# Side-chain replacements in a nanobody designed against a bacterial DUF4258 domain-containing protein

Target sequence: MKKEIIYTTHLQLRIKLRDIPYKLPQKICEEAEERYFDSKTNYSVAVDNIYYKGKIREMVVVYQETIDKIEIVTIHPLKIDEKLSKIKNRRWIKK

Starting nanobody sequence: EVQLLESGGGEVQPGGSLRLSCAASGFTAPIVNSSWYRQAPGKQREWVSTIQYGGDTFYAESVKGRFTISRDNAKNTLYLQMSSLRAEDTAVYYCATWVLLRLSPGRPEPKIYWGQGTLVTVKP

Backbone model:
């Protein structure tokens, strides 16, 4: 059974401001193989390399899941060294 | 009324085992995660373990391999099986439950409910 995916208002504003295709957060959330648990925020994180505006970008989708819904909270490109730092300090724990 | 009630704490010798329980009642919002935290005297509360709705479990490095988190959804009860206990595990243990509440349109704010705590003492 496929869970309902919900975009928060924050996510919707973020995708408009960054000119992100409306379905990209959902696509990353459904298809990414690289996933983490964020021990500081208790959110789940999906990471994927995507072709966007002419180049490959590493993008982060932050989401959470309940019995019947997946809620996508935000999307942003990974900053230089962000992933390595969060794994090193054990904030991001691989799923 | 939302309630989280911990039990199972007590005094134990080093190397011993305890099982903590956290009975939950009164929740009407969807549960996202359930967690254990602990606070030793004079220290800040620290994360111990989380179980996500889908069953994935995560542990702080200091307890990995010694503690096991689980949840019985039929009984609405969270557990922490603790083994190979050490003096540094002495703390008040708290259960916490994250639920998804919509406090305003379009921005979910996770609500965290905390139990009262149960004391675990590991004697020298």

The site on this DUF4258 protein consists mainly of strands and loops. Target Phe37, Arg90, Ile93 and Lys95 meet the nanobody's CDR2 and framework, target Asn42 meets CDR1 and CDR3, and the target stretch from Gln64 to Glu71 touches all three CDRs. Numbering is sequential along each chain and follows no antibody scheme.

All structures and outcomes are computed, not measured in the laboratory. Each mutant is made from, and compared with, the best design so far, called the parent sequence. Replacements are always in the binder.

## Mutant 1

Valine 32 is changed to histidine, tyrosine 53 to methionine and proline 105 to tyrosine. Val32 (CDR1) rests against target Gln64, Tyr53 (CDR2) lies on target Thr66 and Ile67, and Pro105 (CDR3) grazes target Thr9.

The mutant ranks lower than the parent sequence. His32 hydrogen bonds to the backbone of target Glu65, Met53 preserves the packing, and CDR3 reaches target Tyr43. However, binder Pro30 leaves target Thr66, and bonds to target Lys95 and the Asn42 backbone disappear. These losses may outweigh the gains.

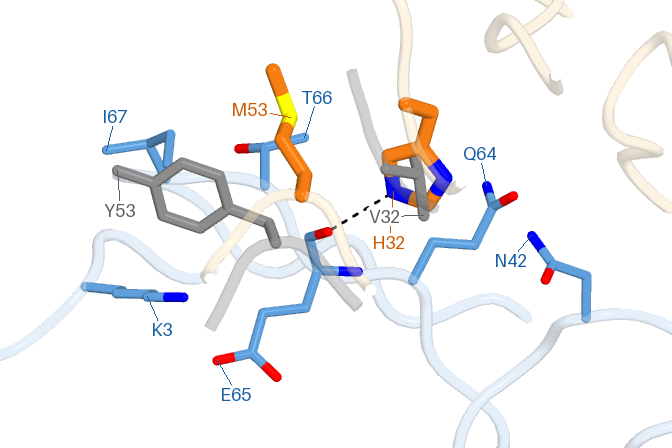
Tyrosine 53 to methionine and valine 32 to histidine, with old side chains gray, new ones orange, and target residues, including Gln64, Glu65, Thr66 and Ile67, blue. Only one of the repeated predictions is pictured each time, with dashes for its possible hydrogen bonds; the description keeps to bonds found in a majority of the models.

## Mutant 2

Tryptophan 98, a CDR3 residue lying against target Asn42, is changed to proline.

Predicted affinity is far lower, and no reliable complex is obtained. Proline removes a backbone hydrogen bond donor and restricts the chain, which may distort the base of CDR3.

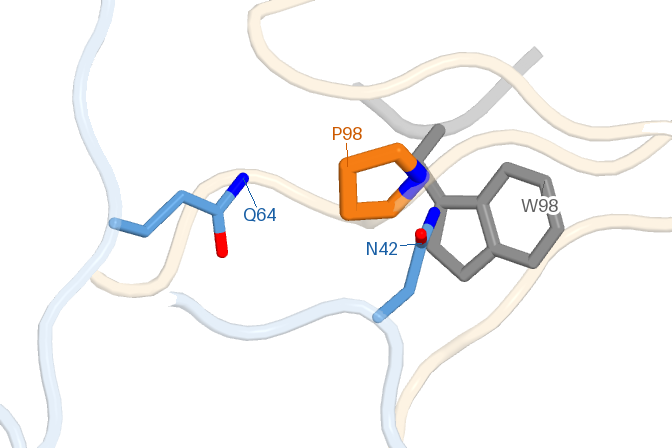
Tryptophan 98 to proline, with target Asn42 and Gln64.

## Mutant 3

The replacements are threonine 50 to tyrosine, phenylalanine 58 to tyrosine and tryptophan 98 to histidine. In CDR2, Thr50 touches target Phe37, and Phe58 touches target Phe37, Ile93 and Lys95. Trp98 meets target Asn42.

This combination ranks far worse, and its position on the target is uncertain. A bulky Tyr50 could crowd target Phe37, although the effects of the replacements cannot be separated here.

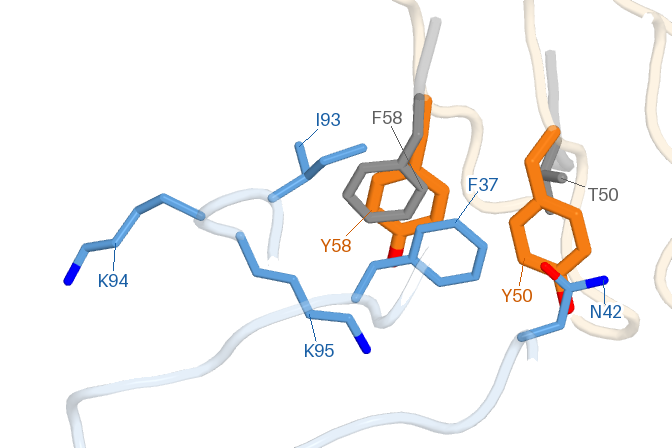
Phenylalanine 58 to tyrosine and threonine 50 to tyrosine, with target Phe37, Ile93 and Lys95.

## Mutant 4

Valine 32 is changed to isoleucine, tryptophan 98 to lysine and valine 99 to threonine. Val32 contacts target Gln64 and Trp98 target Asn42, while Val99 (CDR3) has no persistent target partner.

The mutant scores above the parent sequence and takes its place, carrying all three replacements forward. Ile32 stays against target Gln64, and Lys98 hydrogen bonds to Gln64 and to both the side chain and backbone of target Asn42. Binder Tyr53 adds contacts with target Lys3 and Glu65, and binder Leu100 with target Lys69. Binder Asn33 loses its bond to the Asn42 backbone, and binder Arg102 its salt bridge with target Glu71. A flexible amine plausibly suits the target's amides better than a large ring does, but the gain belongs to the set.

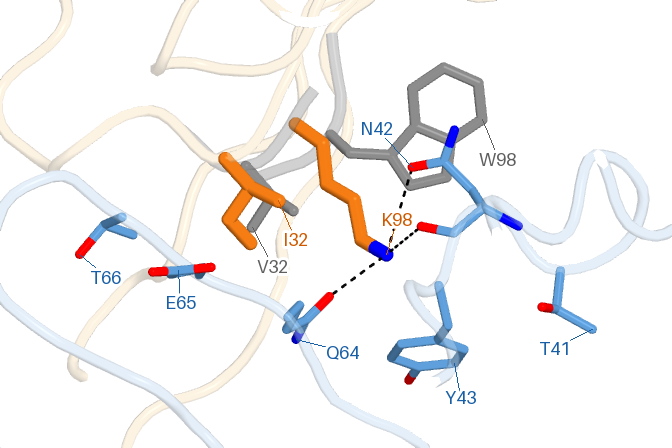
Tryptophan 98 to lysine and valine 32 to isoleucine, with target Asn42 and Gln64.

## Mutant 5

Lysine 98, which hydrogen bonds to target Asn42 and Gln64, is changed to phenylalanine.

The replacement is predicted to be very harmful. Phe98 rests on Asn42, but its ring cannot supply those bonds, which probably makes it a poor match for this polar spot. The added contacts of binder Tyr53 and Leu100 also vanish, and gains at target Tyr43 and the Asn42 backbone do not compensate.

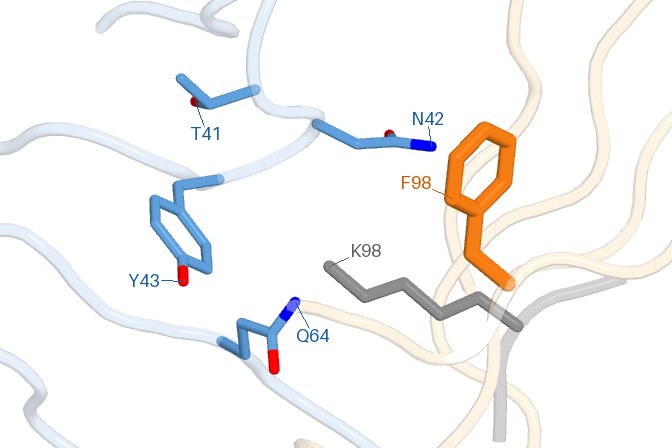
Lysine 98 to phenylalanine, with target Asn42, Tyr43 and Gln64.

## Mutant 6

Proline 108 in CDR3 is changed to tyrosine. In the parent sequence, it lies against target Ile6 and Glu71.

Predicted affinity is higher, and this mutant becomes the parent sequence. Tyr108 lies against target Ile6 and Lys69. Its broad ring may cover the isoleucine and the hydrocarbon portion of the lysine more fully than proline can.

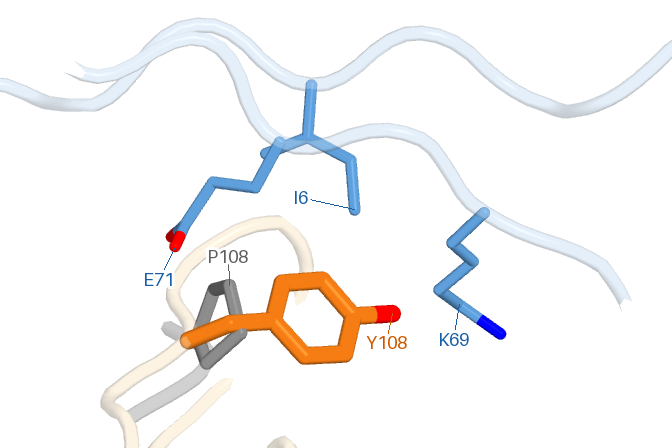
Proline 108 to tyrosine, with target Ile6, Lys69 and Glu71.

## Mutant 7

Tyrosine 59, a CDR2 residue that only brushes target Ile93, is changed to isoleucine.

The mutant ranks about level with the parent sequence, which is retained. Ile59 is equally peripheral, probably explaining the tolerance, although binder Gln52 loses its hydrogen bond to target Lys95.

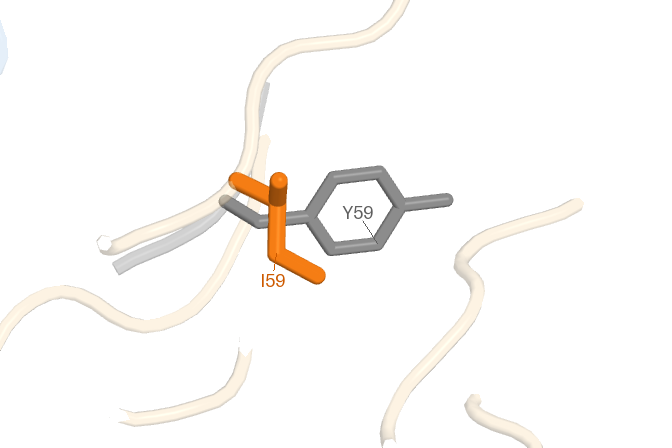
Tyrosine 59 to isoleucine, with no target residue near enough to show.

## Mutant 8

Tyrosine 53 is changed to lysine. The tyrosine hydrogen bonds to target Lys3 and lies across target Glu65, Thr66 and Ile67.

This mutant scores below the parent sequence. Lys53 makes only a glancing contact with Ile67, and binder Leu100 parts from target Lys69. A slender chain probably cannot replace the ring's packing surface, and its positive charge may be unwelcome near target Lys3.

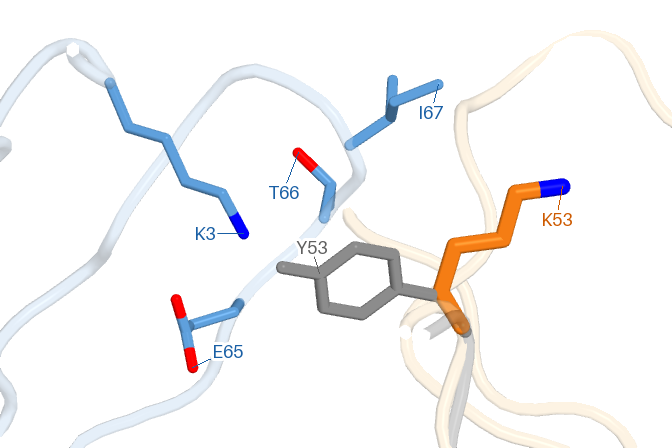
Tyrosine 53 to lysine, with target Lys3, Glu65, Thr66 and Ile67.

## Mutant 9

The replacements are isoleucine 31 to proline, lysine 98 to leucine and arginine 107 to serine. Ile31 (CDR1) skims target Glu65 and Thr66, Lys98 bonds to target Asn42 and Gln64, and Arg107 (CDR3) grazes target Thr9.

Together they are predicted to be harmful. Pro31 remains marginal, Leu98 scarcely reaches the amides, and Ser107 has no lasting contact. Binder Tyr37 bonds to target Asn42 in place of binder Asn33. A nonpolar residue at 98 may again be unfavorable, though the other replacements could contribute.

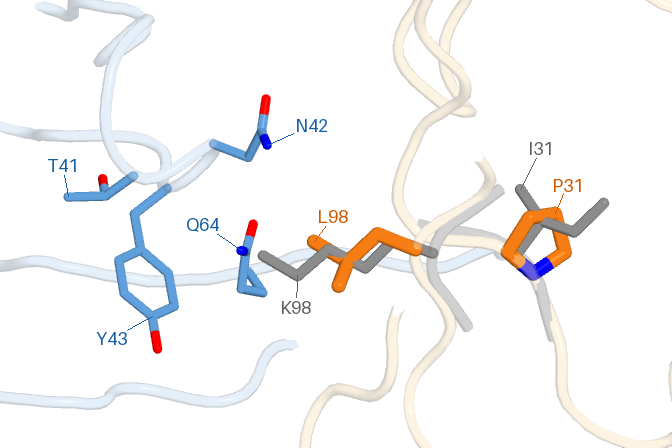
Lysine 98 to leucine and isoleucine 31 to proline, with target Asn42 and Gln64.

## Mutant 10

Lysine 98, the partner of target Asn42 and Gln64, is changed to threonine.

Predicted affinity is essentially unchanged, and the parent sequence keeps lysine. Thr98 makes no consistent target contact. Binder Tyr37 bonds to target Asn42, binder Asn33 switches to that residue's backbone, and binder Asp56 forms a salt bridge with target Lys95. The lysine's bonds thus appear dispensable when a small polar residue takes its place and other contacts compensate.

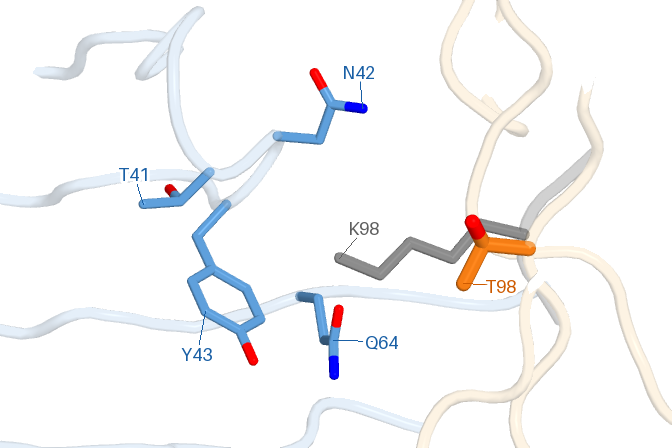
Lysine 98 to threonine, with target Asn42 and Gln64.

## Mutant 11

Asparagine 33 is changed to isoleucine, serine 35 to threonine and glycine 106 to proline. In CDR1, Asn33 hydrogen bonds to target Asn42, which Ser35 just reaches. Gly106 (CDR3) brushes target Ile6.

The mutant ranks far lower and cannot be placed on the target with confidence. Loss of a polar partner for Asn42 or stiffening of CDR3 could be responsible, but neither is tested alone.

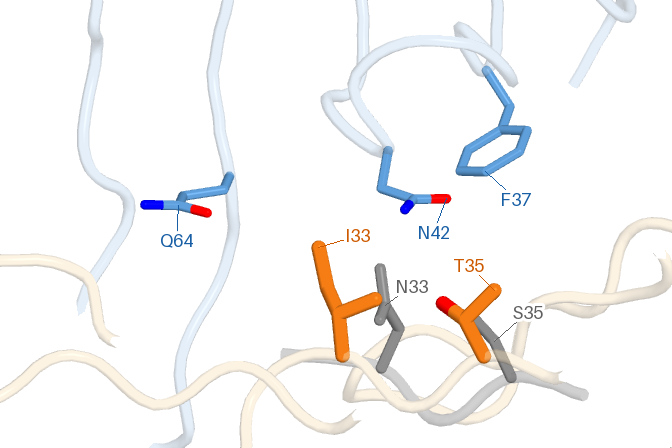
Asparagine 33 to isoleucine and serine 35 to threonine, with target Phe37, Asn42 and Gln64.

## Mutant 12

Glutamine 52 in CDR2, which hydrogen bonds to target Ser44 and Lys95, is changed to lysine.

The result scores far below the parent sequence, with no dependable binding geometry. Glutamine both donates and accepts hydrogen bonds, whereas charged lysine only donates and is likely to repel target Lys95.

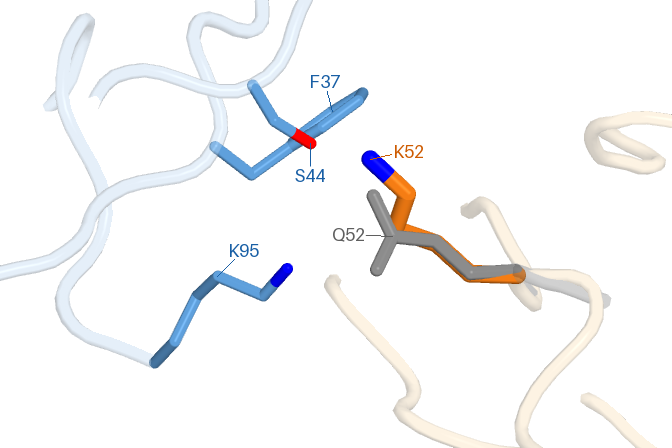
Glutamine 52 to lysine, overlaid on the parent's pose, with target Phe37, Ser44 and Lys95.

## Mutant 13

Proline 30, which sits against target Thr66 from CDR1, is changed to serine.

The replacement is predicted to be harmless but brings no clear gain, so it is not kept. Ser30 maintains the contact, and binder Tyr53 adds a hydrogen bond to target Glu65. The proline ring seems unnecessary here.

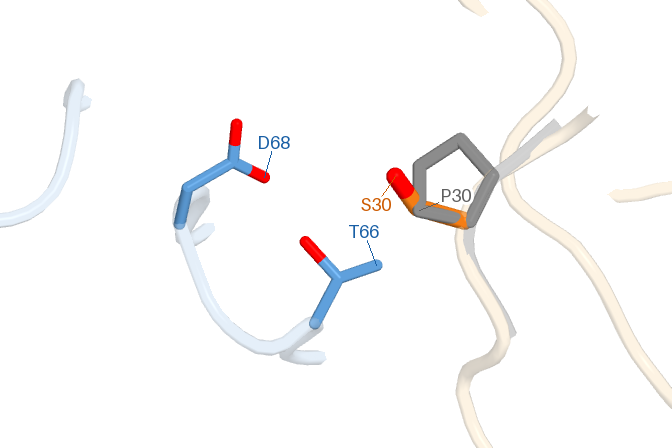
Proline 30 to serine, with target Thr66 and Asp68.

## Mutant 14

Phenylalanine 58 is changed to tyrosine. The original ring contacts target Phe37, Ile93 and Lys95.

Mutant and parent sequence rank about equally, and phenylalanine stays. Tyr58 has the same neighbors, although binder Gln52 loses its bond to target Lys95. Either ring appears to serve, suggesting that this replacement alone does not account for mutant 3.

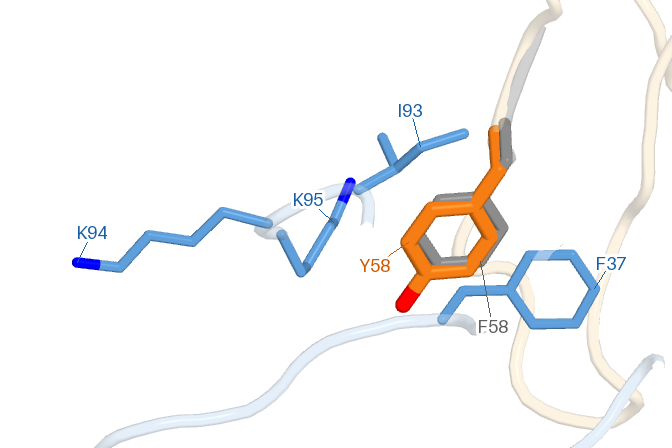
Phenylalanine 58 to tyrosine, with target Phe37, Ile93 and Lys95.

## Mutant 15

Leucine 100 in CDR3, nestled against target Thr66, Lys69 and Glu71, is changed to aspartate.

Predicted affinity is much lower. Asp100 still touches Thr66 and forms a salt bridge with Lys69, but sits close to the negatively charged Glu71. Binder Tyr53 loses target Lys3 and Glu65, and the bonds of binder Lys98 rearrange. Repulsion and reduced nonpolar packing probably cost more than the salt bridge returns.

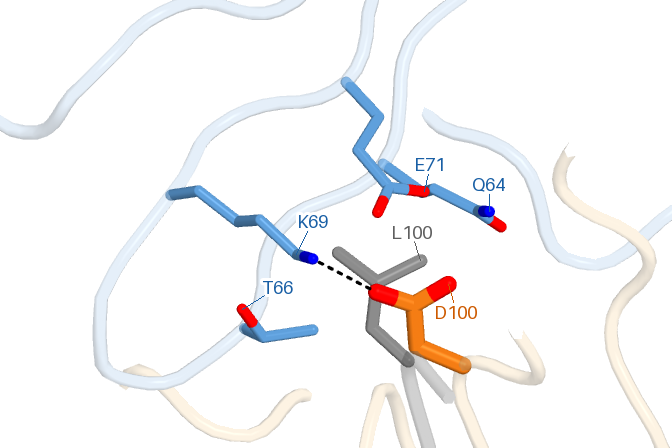
Leucine 100 to aspartate, with target Thr66, Lys69 and Glu71.

## Mutant 16

The replacements are isoleucine 31 to valine, glycine 54 to aspartate and tyrosine 108 to proline. Ile31 skims target Glu65 and Thr66, Gly54 (CDR2) has no regular target contact, and Tyr108 covers target Ile6 and Lys69.

This mutant ranks much worse and yields no trustworthy model of the complex. Undoing mutant 6 probably contributes, but earlier designs dock with Pro108, so the other replacements likely matter too. Aspartate might, for example, strain a turn that favors glycine.

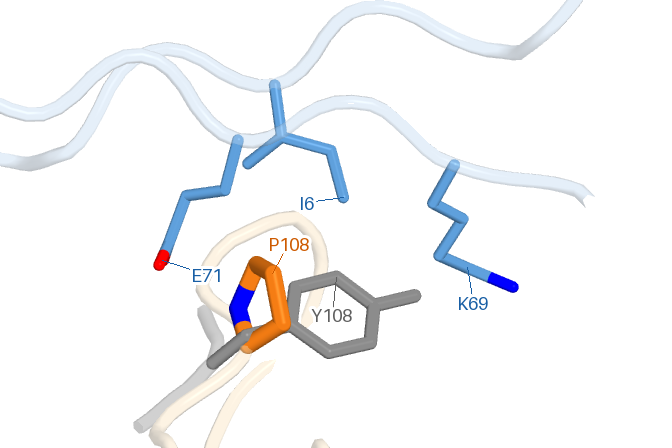
Tyrosine 108 to proline, overlaid on the parent's pose, with target Ile6, Lys69 and Glu71.

## Mutant 17

Proline 30 is changed to threonine, glycine 106 to histidine and proline 110 to alanine. Pro30 contacts target Thr66, while in CDR3 Gly106 brushes target Ile6 and Pro110 grazes target Tyr43 and Gln64.

The mutant scores about the same, leaving the parent sequence in place. Thr30 keeps the Thr66 contact, His106 has no stable target partner, and Ala110 just reaches Gln64. Little of the main interface changes, which may explain the tolerance.

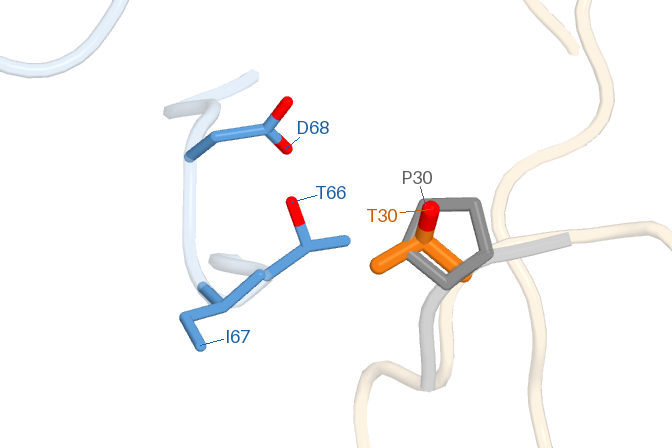
Proline 30 to threonine, with target Thr66, Ile67 and Asp68.

## Mutant 18

Tyrosine 59, in marginal contact with target Ile93, is changed to lysine.

Predicted affinity is about the same, and the replacement is not adopted. Lys59 also only brushes Ile93, consistent with a position that contributes little to the interface.

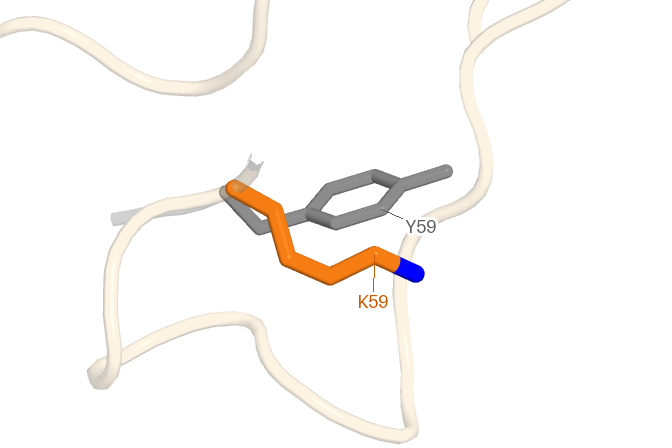
Tyrosine 59 to lysine, with no target residue close enough to appear.

## The best design and what the target favors

Mutant 6 is the best design overall. It ranks far higher than the start, has a confidently predicted interface, and carries Ile32, Lys98, Thr99 and Tyr108.

Final nanobody sequence: EVQLLESGGGEVQPGGSLRLSCAASGFTAPIINSSWYRQAPGKQREWVSTIQYGGDTFYAESVKGRFTISRDNAKNTLYLQMSSLRAEDTAVYYCATKTLLRLSPGRYEPKIYWGQGTLVTVKP

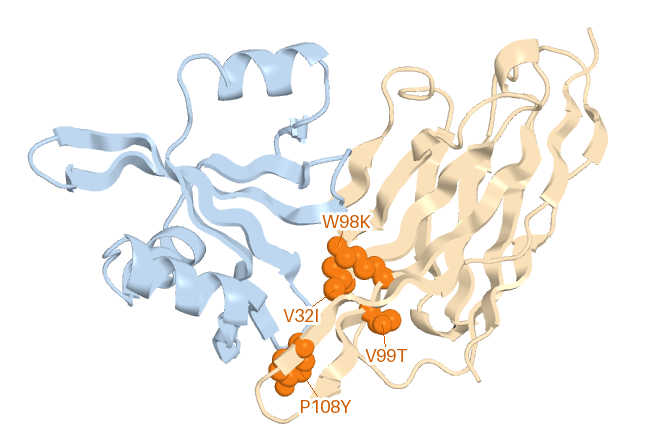
The whole final complex, with the target pale blue, the binder pale orange and side chains that differ from the start as orange spheres.

The predictions favor aromatic and nonpolar packing around a polar center. Binder Trp47, Thr50 and Phe58 cover target Phe37, with tyrosine equally acceptable at 58, while binder Glu61 pairs with target Arg90. Trp47 and Glu61 are never varied, so their importance is inferred from contacts alone. Elsewhere, the favored binder residues are tyrosine at 53 over target Glu65 to Ile67, leucine at 100 between target Thr66, Lys69 and Glu71, and tyrosine at 108 against target Ile6 and Lys69.

For the polar contacts, the predictions favor binder Gln52 facing target Ser44 and Lys95, and lysine or threonine at binder position 98, near target Asn42 and Gln64. Binder Ile32 and Asn33 accompany them in the best design. Binder positions 30 and 59 tolerate the alternatives tried. The models disfavor proline or a bulky nonpolar residue at 98, lysine at 52 or 53, and aspartate at 100, even though that aspartate gains a salt bridge.